Student: The target is a GntR family transcriptional regulator from Brucella: MIEKSPNRSYIVVSFNERDIFELATLRTALEVMGARLALQRSYTSSALAAAIPAIASAAENRDLKSLAAADRRFHEILIECADHRRLLESYHALQDQIELAMLNVQKHELNIAGIADRHARLVALATNPDKFVEELSRHIREGMGVSDISVLI

The starting minibinder has 75 residues: QSMDFTVLVPIGDEYVVLIRNRYDLDSGSMTYEPSLERVSLSPAQRELAEYKYEMLLSFVERKGLPPPDISEYAQ

Predicted starting complex, target first:
Amino acid sequence: MIEKSPNRSYIVVSFNERDIFELATLRTALEVMGARLALQRSYTSSALAAAIPAIASAAENRDLKSLAAADRRFHEILIECADHRRLLESYHALQDQIELAMLNVQKHELNIAGIADRHARLVALATNPDKFVEELSRHIREGMGVSDISVLI
Amino acid sequence: QSMDFTVLVPIGDEYVVLIRNRYDLDSGSMTYEPSLERVSLSPAQRELAEYKYEMLLSFVERKGLPPPDISEYAQ
């Protein structure tokens, strides 16, 4: 529900915070598992790096539809590199809900100029799986608007 | 089971089309309830709203679903 107050700020009443929390934590579990499997494979770093130019180009051109698709594709590539059929099937079934939940995120900041660098930062950590999953978890929490306190436990 | 969510489509400087969306997880269908609202968005809010709308359009295209019809609010 949108607030029609004449105040200076826009207020959107999002759907159930419990649903967003559950989706964010489940997504994190699946992507962290996927990352640990994928990073054991020599081709993962270059496969992820190859997906960044599409993000950068879409951001530079302010092509928002392509940007959303390229961002989605980056995370799909990570899961595909895990080479784990049941994980991929579970991720795909969850991904629709994740995308729709992101439409309800209360965060107002969209940093288009920095989005490609944030993904490049992940790729740069590919040789350190522990750091990679730590950064990936933060990336997911920030992208879905989940507070650090709620997710950390 | 359904997911309910809202996107905003800016119309000029003083209006948005507020679209209430319901996605049915069981059937994979989407329903839309658009309405015109008088809301002033900051530049940052406008950018976020436009991105979210493009995310919705990307989602429905990928799922083979019809996009929302907001033609009655076209300028």
């Amino acid at each position: 529900m949108i607030e029609k107050s004449p105040n200076r700020s826009y207020i959107v009443v999002s759907f159930n915070e419990r649903d967003i929390f559950e989706l964010a934590t489940l997504r994190t579990a699946l992507e962290v598992m996927g990352a640990r499997l994928a990073l054991q494979r020599s081709y993962t770093s270059s496969a992820l790096a190859a997906a960044i130019p599409a993000i950068a180009s879409a951001a530079e051109n302010r092509d928002l539809k392509s940007l959303a698709a390229a961002d989605r594709r980056f995370h799909e590539i990570l899961i595909e590199c895990a080479d784990h059929r049941r994980l991929l099937e579970s991720y795909h079934a969850l991904q629709d809900q994740i995308e729709l939940a992101m439409l309800n995120v209360q965060k107002h900041e969209l940093n288009i100029a920095g989005i490609a660098d944030r993904h490049a930062r992940l790729v740069a950590l590919a040789t350190n799986p522990d750091k990679f999953v730590e950064e990936l978890s933060r990336h997911i929490r920030e992208g879905m608007g989940v507070s650090d306190i709620s997710v950390l436990i | 089971q359904s997911m309910d969510f809202t996107v905003l489509v800016p119309i000029g400087d003083e209006y948005v089309v507020l679209i209430r969306n319901r996605y049915d997880l069981d059937s994979g269908s989407m329903t839309y309830e658009p309405s015109l609202e008088r809301v002033s968005l900051s530049p940052a809010q406008r950018e976020l709203a436009e991105y979210k709308y493009e995310m919705l359009l990307s989602f429905v295209e990928r799922k083979g679903l019809p996009p929302p019809d907001i033609s009655e609010y076209a300028q």

Where do they meet?

Tutor: Mostly on the target's helices. Binder M3, F5, Y23, M55, L56 and F59 gather around target L100 and L103, while binder Y51 covers target L64, L67 and L110. The target's charged K65, R72, D96 and E99 border these hydrophobic patches. All structures and binding effects here are computed from modelled interfaces, not measured. Each round mutates the best design so far, the template.

Student: How would a binder carrying D4L, Q45F, K52W and F59V fare?

Tutor: Likely far worse than the template. Binder K52 hydrogen-bonds to the backbone of target L103 and V105, and binder F59 rests on target D96, E99 and L100. Disturbing either could hurt, but the variant has no reliable pose to inspect.

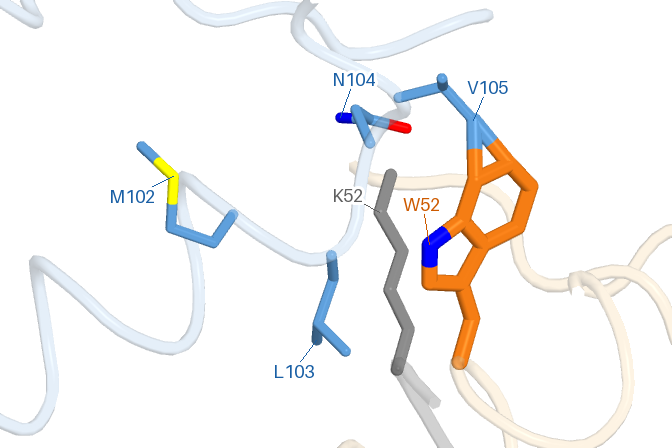
K52W beside target M102, L103, N104 and V105, with the old side chain gray, the new orange and the target's residues blue. Each close-up shows one of several predicted models, with close polar atoms joined by dashes; the discussion ignores those that don't recur across predictions.

Student: Do L25Y, E37Q, Q45I and M55D weaken or strengthen the association?

Tutor: They are predicted to weaken it greatly, leaving the binder's placement uncertain. Binder M55 nestles among target A68, M102 and L103, where burying a charged aspartate is probably costly, though this round doesn't isolate it.

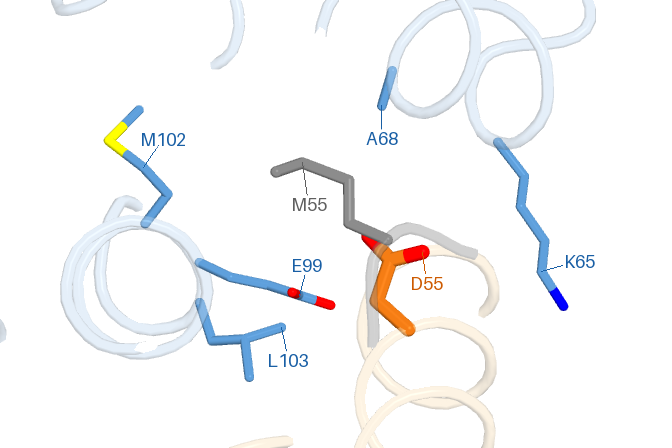
M55D with target K65, A68, E99, M102 and L103.

Student: Which binds more tightly, the template or a variant with Y23E and E50L?

Tutor: The template, by prediction. Binder Y23 lies against target L100, which glutamate only grazes. The binder shifts, and its M3 and L25 leave target Q97. Position 50 hardly touches the target either way, so the lost ring is the likelier cause.

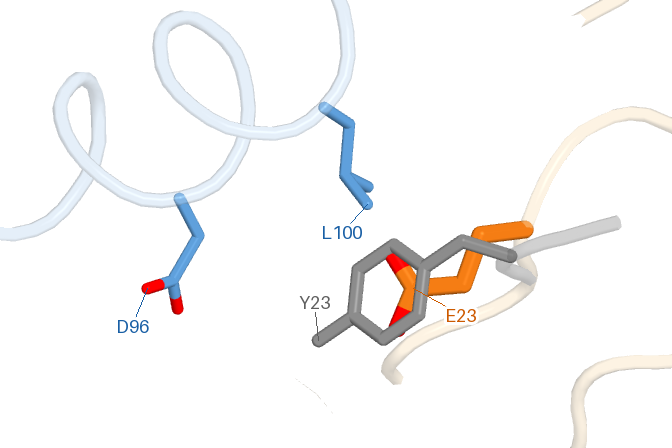
Y23E near target D96 and L100.

Student: Do R20N, Y23K, Y51P and K63Q make the binder less effective?

Tutor: Yes, far less in the model, with no dependable pose. They remove two interface tyrosines and the charge that pairs with target D96. Proline may also disrupt the binder's helix.

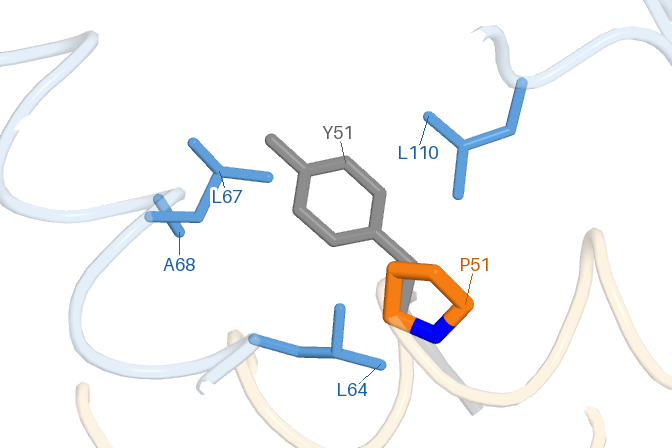
Y51P, with the variant laid onto the earlier pose, by target L64, L67, A68 and L110.

Student: Does binding survive E37T intact?

Tutor: Yes, predicted binding is about the same. Neither side chain keeps a steady hold on the target, though binder M55 loses its contact with target A68. The template stays.

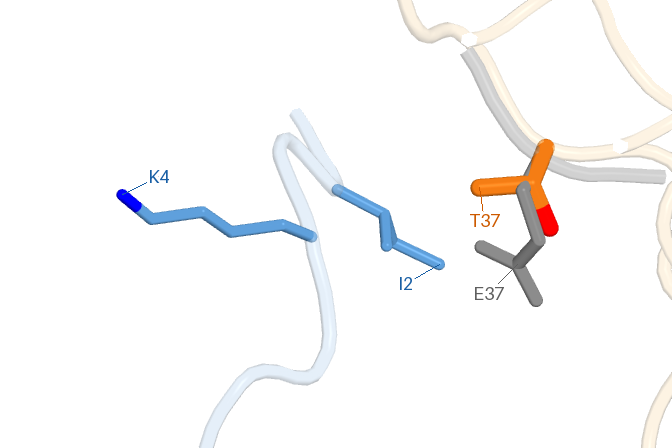
E37T with target I2 and K4.

Student: How would Q45E, L48R, K52Q and S58D fare?

Tutor: Likely better, and all four enter the template. Binder D58 gains a salt bridge to target K65, despite nearing target E99. Binder Q52 keeps the hydrogen bond to target L103's backbone, and position 48 trades target L110 for Q106. Binder E45 barely participates. The pose shifts too, so no single mutation earns the credit.

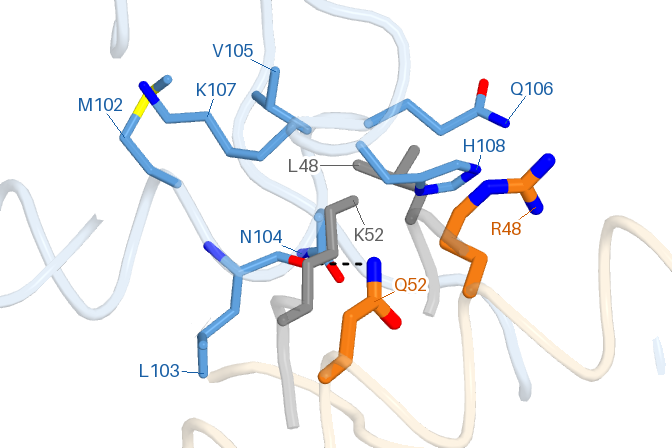
K52Q and L48R along target residues M102 to H108.

Student: Do M3K and Q52N strengthen or weaken binding?

Tutor: They weaken predicted binding sharply. In a shifted pose, binder K3 keeps target F15 but loses Q97 and L100. Binder N52 still touches target L103 but lacks the backbone hydrogen bond, perhaps because asparagine is shorter.

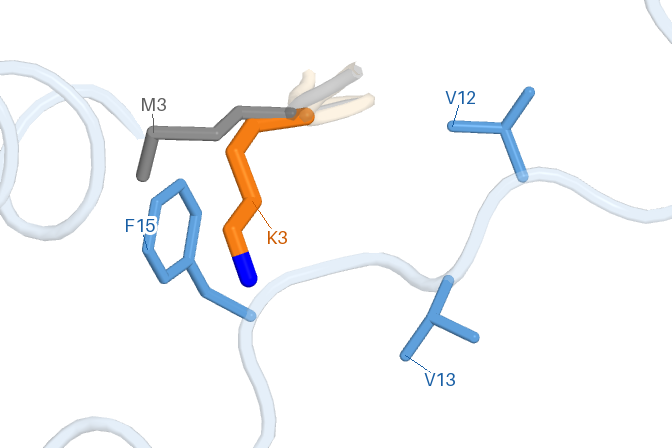
M3K, with the old binder laid onto the new pose, near target V12, V13 and F15.

Student: Between K63L and the template, which holds tighter?

Tutor: The template is expected to. Leucine touches target D96 but cannot replace lysine's salt bridge, which suggests the charge matters. The binder also moves, and its F5 and Q52 stop packing against target L103.

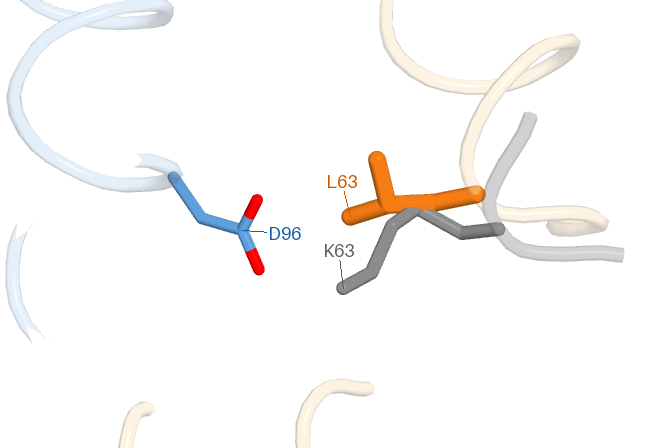
K63L beside target D96.

Student: Does F59L render the binder less effective?

Tutor: Yes, according to the prediction. Leucine retains target E99 and L100 but loses D96. The pose shifts, and binder Y23 gains a hydrogen bond to target D96, apparently too little to replace the broad aromatic ring.

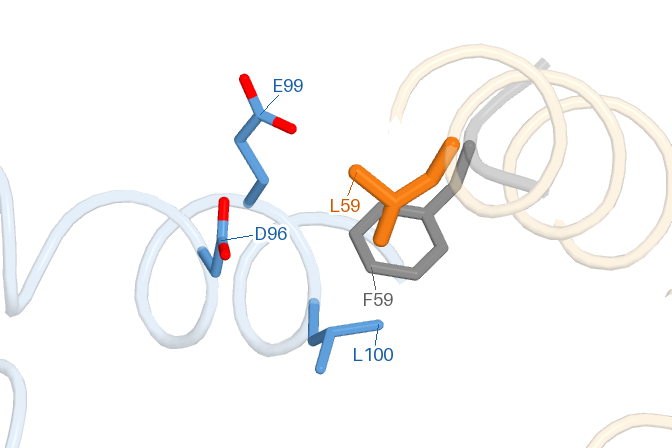
F59L with target D96, E99 and L100.

Student: Does binding survive E54A?

Tutor: Yes, and it is predicted to improve, so A54 joins the template. Glutamate touches target K65, while alanine contacts both L64 and K65. The binder resettles, losing its D58 bridge to target K65 but bringing its E47 onto target I112 and its Y51 onto target L67. A small, helix-friendly residue may allow a closer fit.

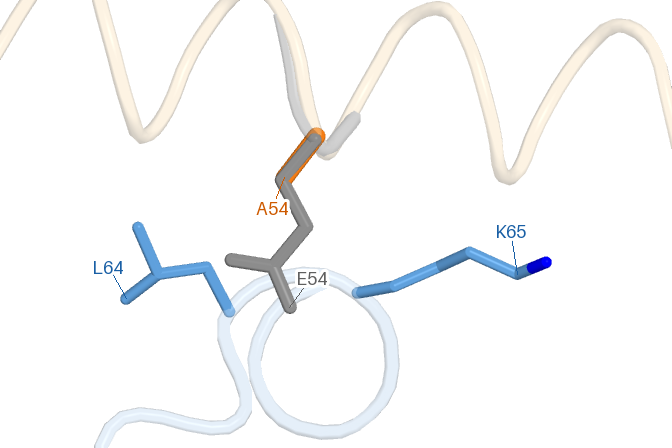
E54A, with the old binder laid onto the new pose, by target L64 and K65.

Student: Were the binder to carry R38P, how would it do?

Tutor: Likely on par with the template, which is kept. Proline often disturbs strands, but no penalty shows here, and neither residue steadily contacts the target.

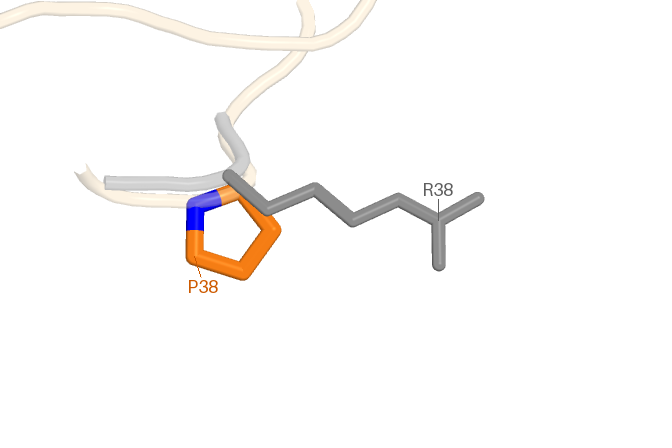
R38P, with no target residue close enough to draw.

Student: Do S2A and L18V weaken or strengthen the association?

Tutor: Neither, as modelled, so they aren't adopted. Binder S2 merely brushes target V12 and V13, leaving alanine little to lose, and position 18 has no lasting target contact in either form.

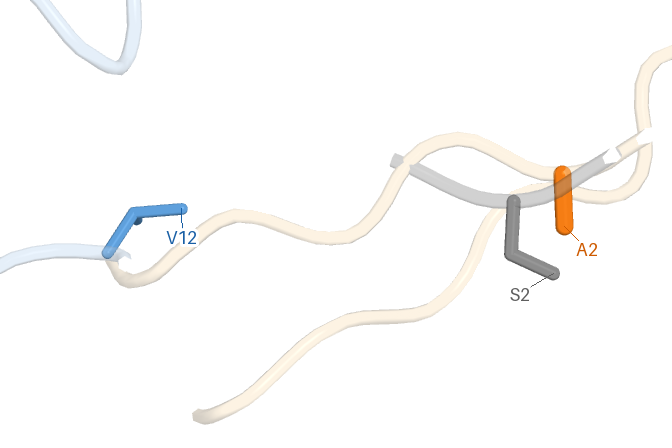
S2A near target V12.

Student: Which binds more tightly, R48N or the template?

Tutor: The prediction favors the template. There, binder R48 now hydrogen-bonds to the backbone of target Q106 and H108. Asparagine only rests against target K107, probably lacking the reach to grip that loop.

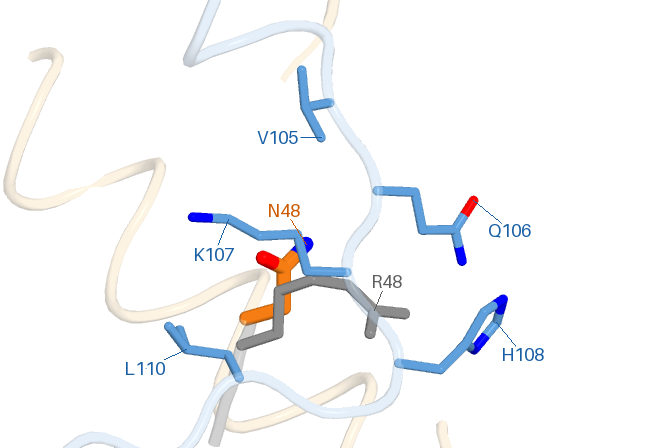
R48N beside target V105, Q106, K107, H108 and L110.

Student: Is the binder less effective with M3D and R62S?

Tutor: Yes, predicted binding is far weaker. Aspartate gives up methionine's packing on target F15, Q97 and L100. Serine removes a like-charge encounter with target R72, but also the salt bridge to target E99. Either mutation could be responsible.

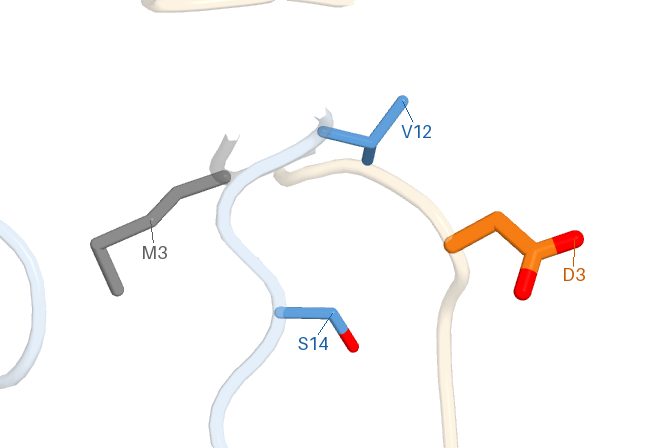
M3D, with the old binder laid onto the new pose, near target V12 and S14.

Student: Does binding stay intact with E61D?

Tutor: Yes, it is computed to be about the same. The shorter acid still forms the salt bridge to target K65. The template is unchanged.

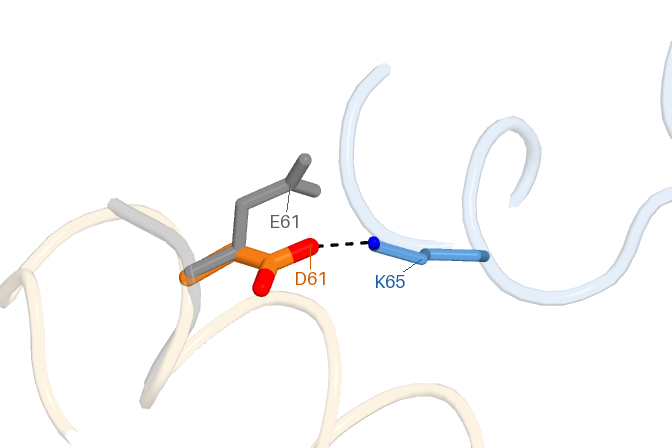
E61D beside target K65.

Student: How would N21G and E61D fare together?

Tutor: Likely better, and both are carried forward. Binder D61 keeps its bridge, the backbones of binder D4 and T6 gain hydrogen bonds to target N104, and binder M3 exchanges target F15 for A101. Since E61D alone is neutral, N21G seems to matter, alone or in combination. Position 21 has no steady target contact, so the contacts don't explain how.

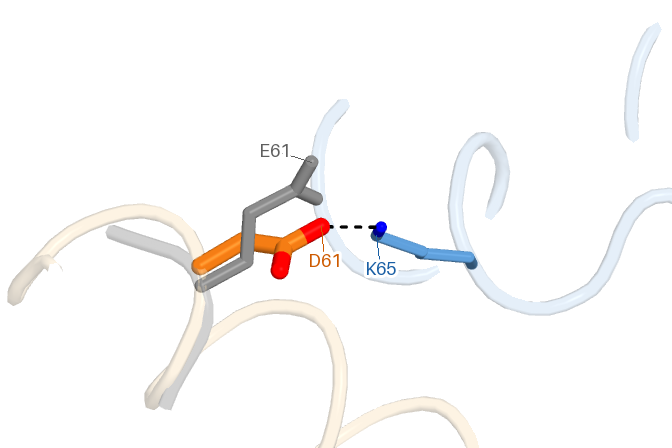
E61D with target K65.

Student: Do M3V, F5V, E47R and Y51F strengthen or weaken binding?

Tutor: They are expected to weaken it severely. Binder R47 loses glutamate's salt bridge to target R62 and its hydrogen bond to target I112. Binder F51 keeps only target L110, losing L64, L67, A68 and I112. Binder V3 still reaches target L100, but binder V5 just skims it. The blame can't be divided.

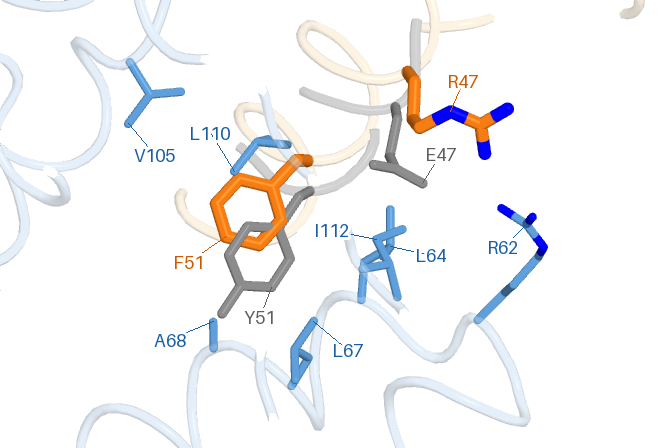
Y51F and E47R with target R62, L64, L67, A68, L110 and I112.

Student: Compare F5I plus Y51N with the template: which binds tighter?

Tutor: The template, by a wide predicted margin. The pose shifts, binder I5 keeps target L100 but loses L103, and binder N51 makes no stable contact. Both changes plausibly leave hydrophobic surface uncovered.

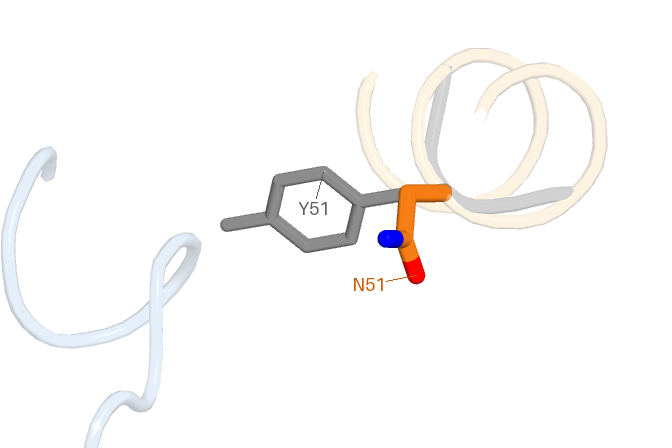
Y51N, with the old binder laid onto the new pose and no target residue close enough to draw.

Student: Which design comes out best overall?

Tutor: The one with N21G, Q45E, L48R, K52Q, E54A, S58D and E61D, predicted to bind far better than the start through a confidently modelled interface: QSMDFTVLVPIGDEYVVLIRGRYDLDSGSMTYEPSLERVSLSPAERERAEYQYAMLLDFVDRKGLPPPDISEYAQ

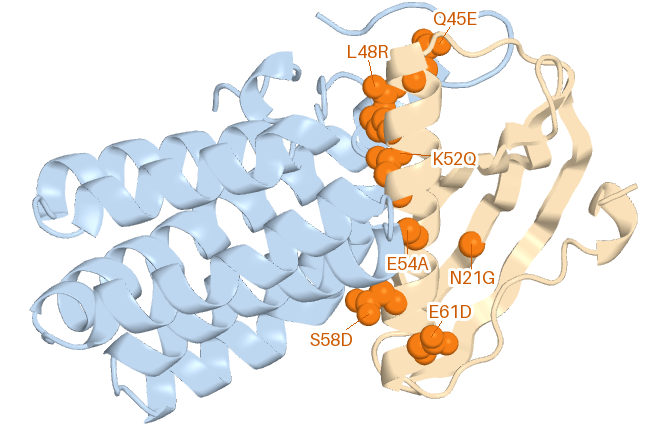
The final complex, with the target pale blue, the binder pale orange and side chains that differ from the start as orange spheres.

Student: So what does this target want from a binder?

Tutor: The predictions favor hydrophobic cover around target L100 and L103 from binder M3, F5, Y23, M55 and F59, with phenylalanine preferred to leucine at 59. Over the patch around target L64, they favor binder Y51 with a small alanine at 54.

They also favor long hydrogen-bond donors, binder R48 and Q52, that reach the target's backbone. At the rim, charges pair up: binder E47 with target R62, binder D58 with target R72, binder D61 with target K65, binder R62 with target E99, and binder K63 with target D96.

Single mutations argue against shortening binder R48 or making K63 hydrophobic. Combined mutations suggest, less certainly, avoiding charges at binder positions 3, 23 and 55, smaller side chains at 5 and 51, and proline in the interface helix.